# Changing a nanobody against a plasmid stabilization protein

The target is a plasmid stabilization system protein from Pasteurellaceae.

Target sequence: MVPEMPPKKYVVSPQAHTNLENIFLNVAFYTCSYQSSEKLFDELFGTFELLALFPTMGIKGNLNGTREFYKRGYRIVYEVQDEYVIILAVLHCKQNIHKE

Starting nanobody, numbered sequentially along the chain: QVQLVESGGGLVQPGGSLRLSCVASGFILRIYTMNWFRQAPGKEREFVAGVRPGSSNTYYADSVKGRFTVSRDDAKNTVYLQMNSLKPEDTGVYYCKREYYGGDDDLWGQGTQVTVSS

A model of the two together, with the target as the first chain:
């Protein structure tokens, strides 16, 4: 694999893929709008790209060696490796009410 | 059933063009990075091009940069490889692959033969 630009890129773990699949199916089902889910996923994957460029912009996570970043009411749990970032989970934050 | 099916290969003369398609079934293409690989007889599979989720995140092997274009149509669950200015060195079986952390070959298509010959 030949990286194009930054020394780090992101990969998505099996758990995070499962999380994203469930989010996709949930949003598509309740909104009946492909456009609404497309914007959400553009923002989530755009955030993964940013985390790959700026691995320390998230806060330290609960588990040793993990970091967290919040986007659109989702908690993105990730881990920084030498050559890439691993997206470990994408979890809906129950605490997103009235916090902005 | 989860699967990838490639098509669009064939015999073409040097300088010609082909467009390959990879249709995904049984999973949501939108959330996966997708790659194209190729394998010439007696050689290992080599990376050709890839596309991350989102329309602008493509990357290429140096040997095909400027000649090949990878794209995706997530609404059709399909990935494309447009191959222009083909050379005999591009001959091989072309595979699409779903990228999965922890394994380089978790889901592959059956491959489509591309032959560039005068």
């Amino acid at each position: 694999m030949v990286p194009e630009m930054p020394p780090k890129k992101y990969v998505v773990s099996p758990q995070a893929h499962t999380n994203l699949e469930n989010i996709f199916l949930n949003v598509a089902f309740y909104t009946c709008s492909y456009q609404s889910s497309e914007k959400l996923f553009d923002e989530l994957f755009g955030t993964f790209e940013l985390l790959a460029l700026f691995p320390t912009m998230g806060i330290k996570g609960n588990l040793n060696g993990t970091r967290e970043f919040y986007k659109r009411g989702y908690r993105i749990v990730y881990e920084v490796q030498d050559e890439y970032v691993i997206i470990l989970a994408v979890l809906h934050c129950k605490q997103n009410i009235h916090k902005e | 059933q989860v699967q990838l099916v490639e098509s669009g290969g064939g015999l073409v003369q040097p300088g010609g063009s082909l467009r390959l398609s990879c249709v995904a079934s049984g999973f949501i293409l939108r959330i996966y990075t997708m790659n194209w690989f190729r394998q010439a007889p007696g050689k290992e599979r080599e990376f050709v091009a890839g596309v991350r989720p989102g329309s602008s995140n493509t990357y290429y092997a140096d040997s095909v940069k400027g000649r090949f274009t990878v794209s995706r149509d997530d609404a059709k669950n399909t990935v494309y490889l447009q191959m222009n200015s083909l050379k005999p060195e591009d001959t091989g079986v072309y595979y699409c692959k779903r990228e999965y952390y922890g394994g380089d070959d978790d889901l592959w298509g059956q491959g489509t033969q591309v032959t560039v010959s005068s």

The structures and the effects on binding described here are computed predictions, not measurements.

The first design changes the nanobody's tyrosine 32 to aspartate. Tyr32, in the CDR1 loop, rests against the target's His17. The result is predicted to bind worse than the starting sequence, which remains the baseline. Asp32 keeps that contact and adds a hydrogen bond to His17, but the binder loses touch with target Tyr10 and Ile86. The ring may help seat the nanobody as a whole.

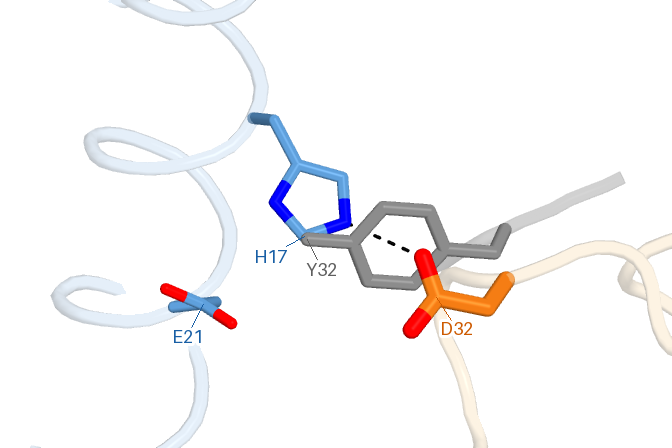
Tyrosine 32 to aspartate near target His17 and Glu21, with the old side chain gray, the new one orange and target residues blue. Only one of the repeated predictions is pictured each time, with dashes for its possible hydrogen bonds; the text goes by what most predictions agree on, which may be fewer bonds.

Also in CDR1, the next change is arginine 30 to methionine. Arg30 lies against target Phe24, Glu38 and Phe41 and forms salt bridges with Glu38 and Asp42. The change is predicted to be tolerated, though it is not kept. Met30 retains the packing and reaches target Tyr34 and Ser37, so a long, flexible side chain may make up for the missing salt bridges.

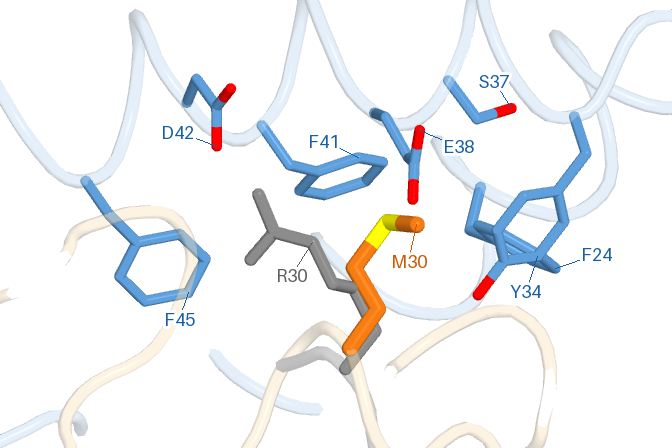
Arginine 30 to methionine among target Phe24, Tyr34, Glu38, Phe41 and Asp42.

Changing tyrosine 59 to phenylalanine removes a hydroxyl from a CDR2 residue with no lasting hold on the target. This is predicted to be harmless, and the baseline stays. Phe59 makes no stable contact either, which probably explains the indifference.

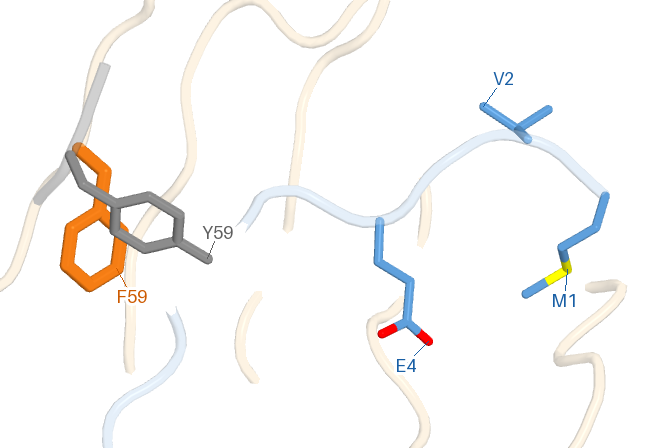
Tyrosine 59 to phenylalanine, with target Met1, Val2 and Glu4.

Another design changes arginine 30 to valine, replacing the side chain that spans target Phe24, Glu38, Phe41 and Asp42. It is far less likely to bind, by the model, and is dropped. No reliable bound arrangement emerges. Since methionine is tolerated, lost charge alone is an unlikely cause; short, branched valine probably cannot reach across this surface.

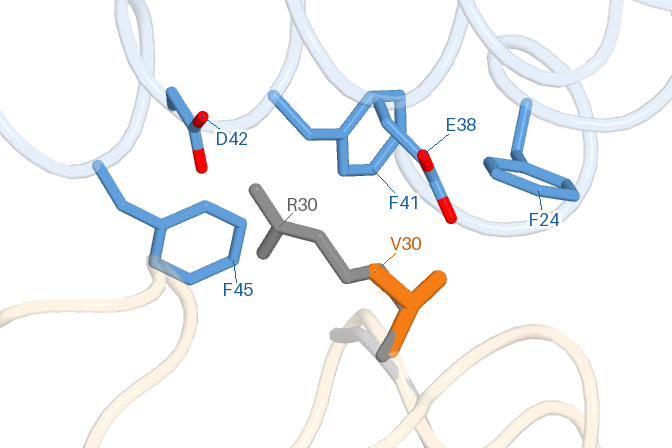
Arginine 30 to valine, with target Phe24, Glu38, Phe41 and Asp42.

In CDR3, tyrosine 100 to leucine replaces a ring that leans on target Pro14. The design is predicted to bind about as well as the baseline, which stands. Leu100 touches both Pro14 and His17, suggesting that the position does not need an aromatic ring.

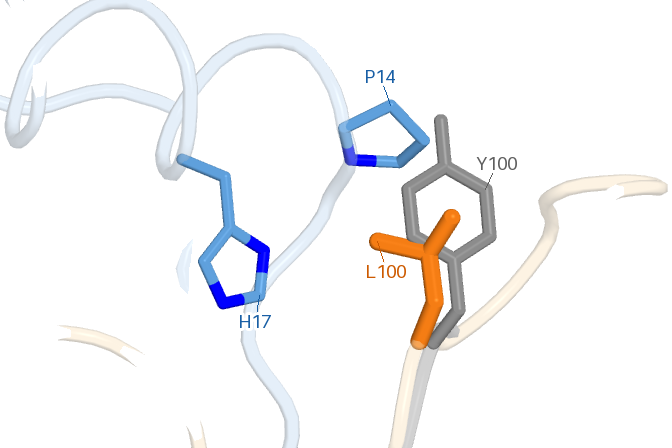
Tyrosine 100 to leucine beside target Pro14 and His17.

At the end of CDR1, asparagine 35 to phenylalanine enlarges a residue with no consistent target contact. The change is predicted to be neutral and is left behind. Phe35 meets target Met5, and the binder's Phe47 meets target Glu4. These contacts may count for little because the target's N-terminal stretch could be flexible.

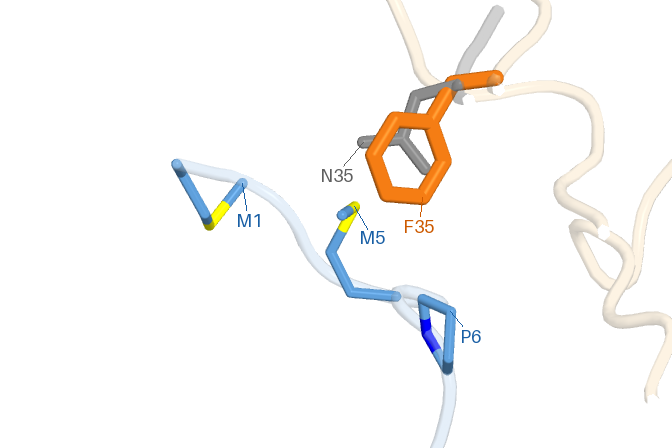
Asparagine 35 to phenylalanine near target Met1, Met5 and Pro6.

Next comes phenylalanine 27 to arginine, at a CDR1 position that only grazes target Glu21. It is predicted to be harmful, so Phe27 stays. Arg27 lies against target Tyr34 and CDR3 gains some contact, but binder Ile28 leaves target Glu21 and binder Tyr101 leaves target Ile86. The nanobody seems to shift at the expense of its existing fit.

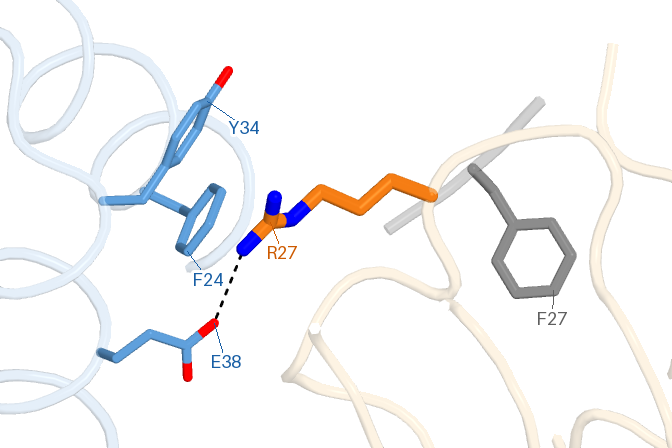
Phenylalanine 27 to arginine near target Phe24, Tyr34 and Glu38, with the old binder laid onto the new pose.

The binder's Ile31 nestles among target His17, Leu20, Glu21, Phe41 and Phe45. Changing isoleucine 31 to lysine is predicted to be severely damaging, and the baseline holds. The model cannot place this variant with confidence. A likely reason is the cost of burying a charge in a largely hydrophobic pocket between helices.

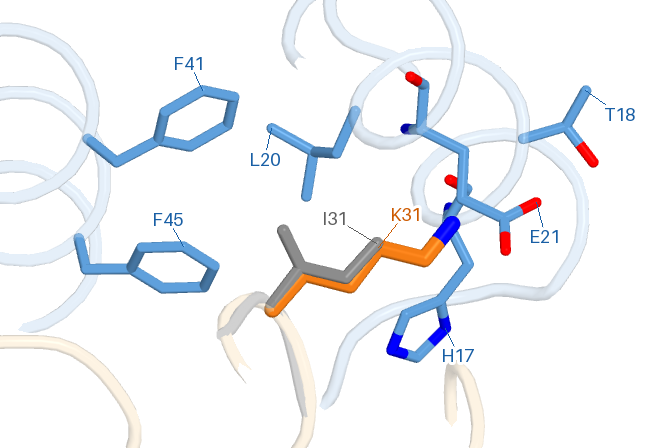
Isoleucine 31 to lysine, laid onto the earlier design's pose, among target His17, Leu20, Glu21, Phe41 and Phe45.

Tyrosine 100 to glutamate puts an acid in place of the CDR3 ring that touches target Pro14. This design is predicted to bind better and becomes the baseline. Glu100 contacts Pro14 and hydrogen-bonds to target His17, while the backbone of binder Tyr101 gains a hydrogen bond to the backbone of target Val12. Leucine also reaches Pro14 and His17 without benefit, so the hydrogen bonds probably make the difference.

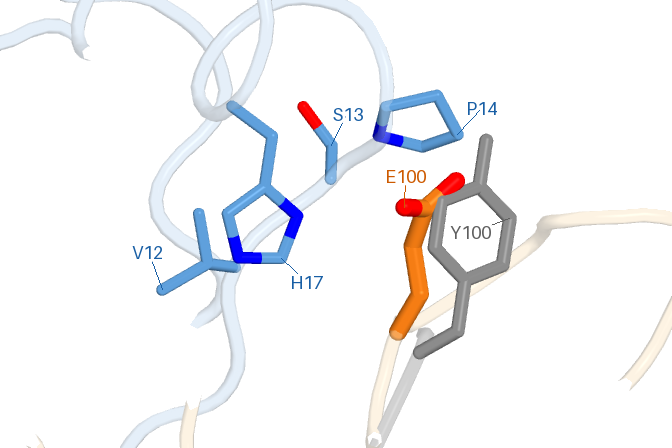
Tyrosine 100 to glutamate beside target Val12, Ser13, Pro14 and His17.

With Glu100 in place, the next design changes arginine 52 to serine in CDR2, where the arginine lies against target Tyr10. The change is predicted to be advantageous and joins the baseline. Ser52 merely brushes target Glu49. Binder Ile31 regains contact with target Phe45, while binder Arg30 loses target Phe41. Serine's own contact hardly explains the gain; removing a bulky, charged side chain may let the binder settle better.

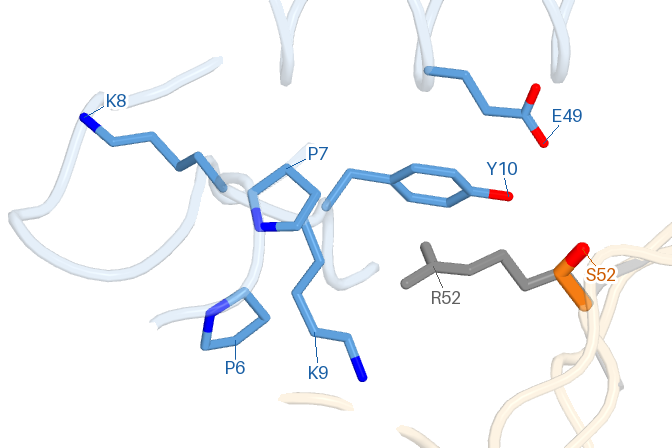
Arginine 52 to serine near target Lys8, Lys9, Tyr10 and Glu49.

Glycine 102 to aspartate adds a side chain where CDR3 just skims target Pro14. The model makes this design much less likely to bind, and it is discarded. Asp102 finds no steady partner, and despite gains elsewhere, binder Glu100 loses its hold on target Pro14 and His17. Glycine may allow the loop shape that positions Glu100.

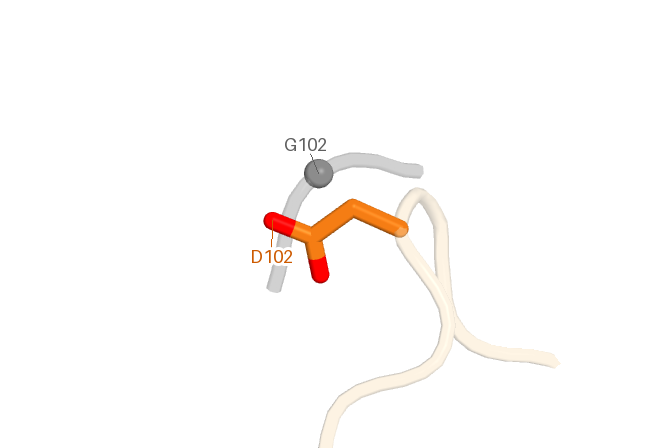
Glycine 102 to aspartate, with no target residue close enough to be drawn.

Back in CDR1, tyrosine 32 to tryptophan enlarges the ring that rests on target His17. The design is predicted to bind far worse, so Tyr32 stays. Trp32 still touches His17, and the backbone of binder Ile31 hydrogen-bonds to it, but Glu100 again loses its contacts. The larger ring may crowd a site that CDR1 and CDR3 share.

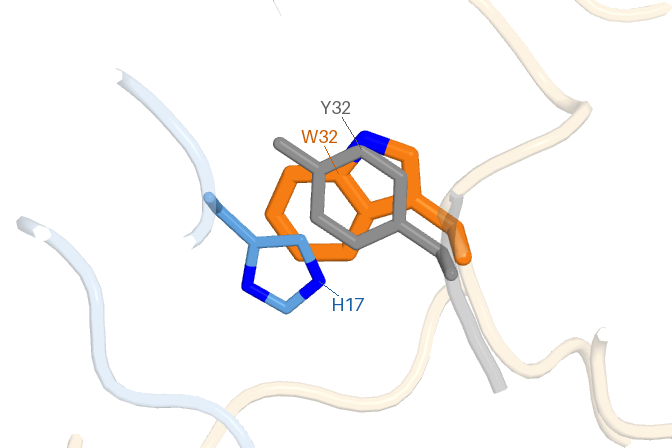
Tyrosine 32 to tryptophan beside target His17.

In CDR2, Asn57 hydrogen-bonds to target Glu49. Changing asparagine 57 to aspartate is predicted to be damaging and is not carried forward. Asp57 has nearly the same shape, but it cannot donate that hydrogen bond, and its negative charge probably repels the nearby Glu49.

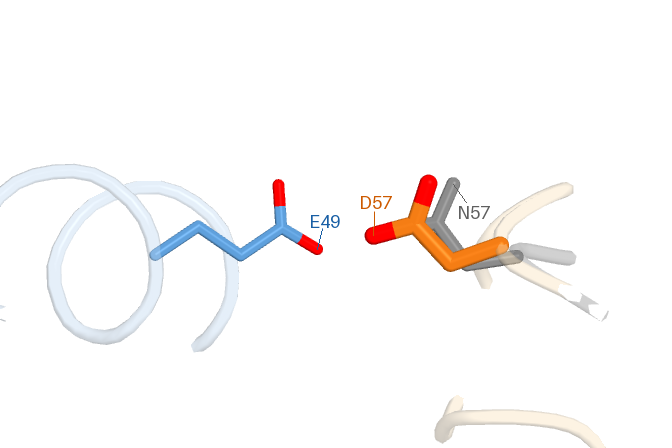
Asparagine 57 to aspartate beside target Glu49.

Aspartate 105 to leucine alters a CDR3 residue that has no regular partner on the target. It is predicted to be tolerated, leaving the baseline as it is. Leu105 finds no partner either, so the position seems to contribute little.

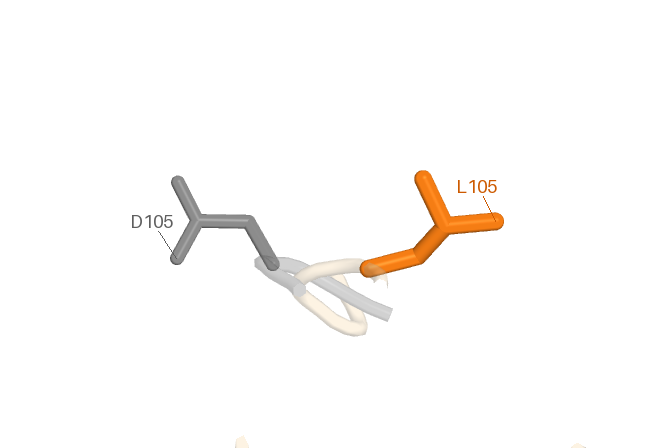
Aspartate 105 to leucine, with no target residue near enough to show.

Arginine 30 to valine returns, now alongside Glu100 and Ser52. Here Arg30 touches target Phe24 and Glu38 and forms salt bridges with Glu38 and Asp42. Once more the design is predicted to bind far worse and is dropped. It has no dependable placement on the target, suggesting that the gains elsewhere cannot replace a long side chain here.

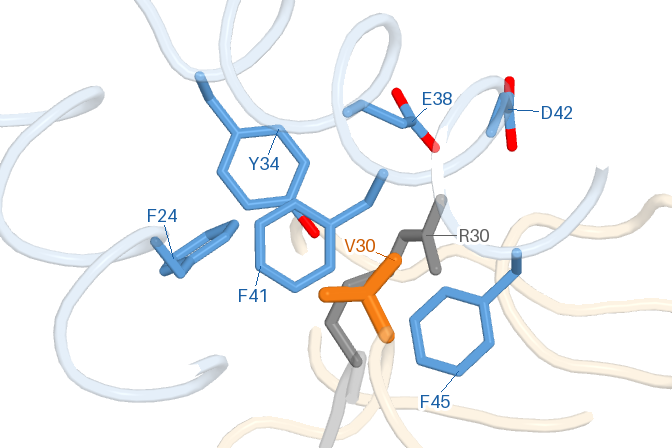
Arginine 30 to valine, with target Phe24, Tyr34, Glu38, Phe41 and Asp42.

Serine 52 to asparagine modestly enlarges the CDR2 residue that brushes target Glu49. By the model, the design is about as likely to bind as the baseline, and Ser52 stays. Asn52 touches target Tyr10, as arginine did, which suggests that arginine's drawback is its size or charge rather than that contact.

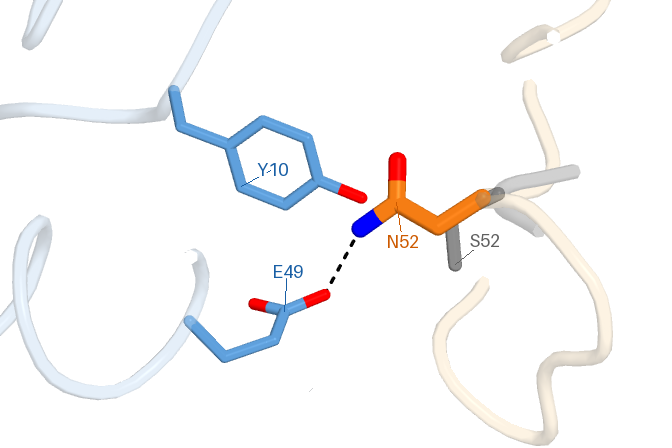
Serine 52 to asparagine near target Tyr10 and Glu49.

The best design combines tyrosine 100 to glutamate with arginine 52 to serine. It is predicted to bind far better than the start, although confidence in its modelled interface is only moderate.

Final sequence: QVQLVESGGGLVQPGGSLRLSCVASGFILRIYTMNWFRQAPGKEREFVAGVSPGSSNTYYADSVKGRFTVSRDDAKNTVYLQMNSLKPEDTGVYYCKREEYGGDDDLWGQGTQVTVSS

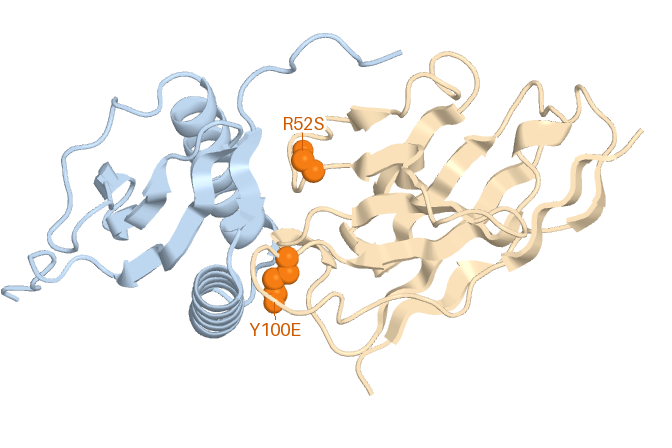
The final complex, with the target pale blue, the binder pale orange and the changed side chains, Ser52 and Glu100, as orange spheres.

Against this target, the predictions favor a CDR1 fitted closely to the helices. That means hydrophobic Ile31 in the pocket by target Leu20, Phe41 and Phe45, a long side chain such as arginine or methionine at position 30, and tyrosine at 32 against target His17. Binder Ile28, never varied, covers target Phe24 and Leu25.

In CDR3, they favor Glu100 hydrogen-bonding to target His17, with glycine at 102. Binder Tyr101 lies against target Val11, Tyr84 and Ile86, and binder Glu99 forms a salt bridge with target Lys9, though neither is tested by a change. In CDR2, they favor a small polar residue at 52 and a hydrogen-bond donor at 57 facing target Glu49.

The changes to avoid, by the model, are valine at 30, lysine at 31, arginine at 27, aspartate at 32 or 57, and those that dislodge Glu100, such as tryptophan at 32 or aspartate at 102.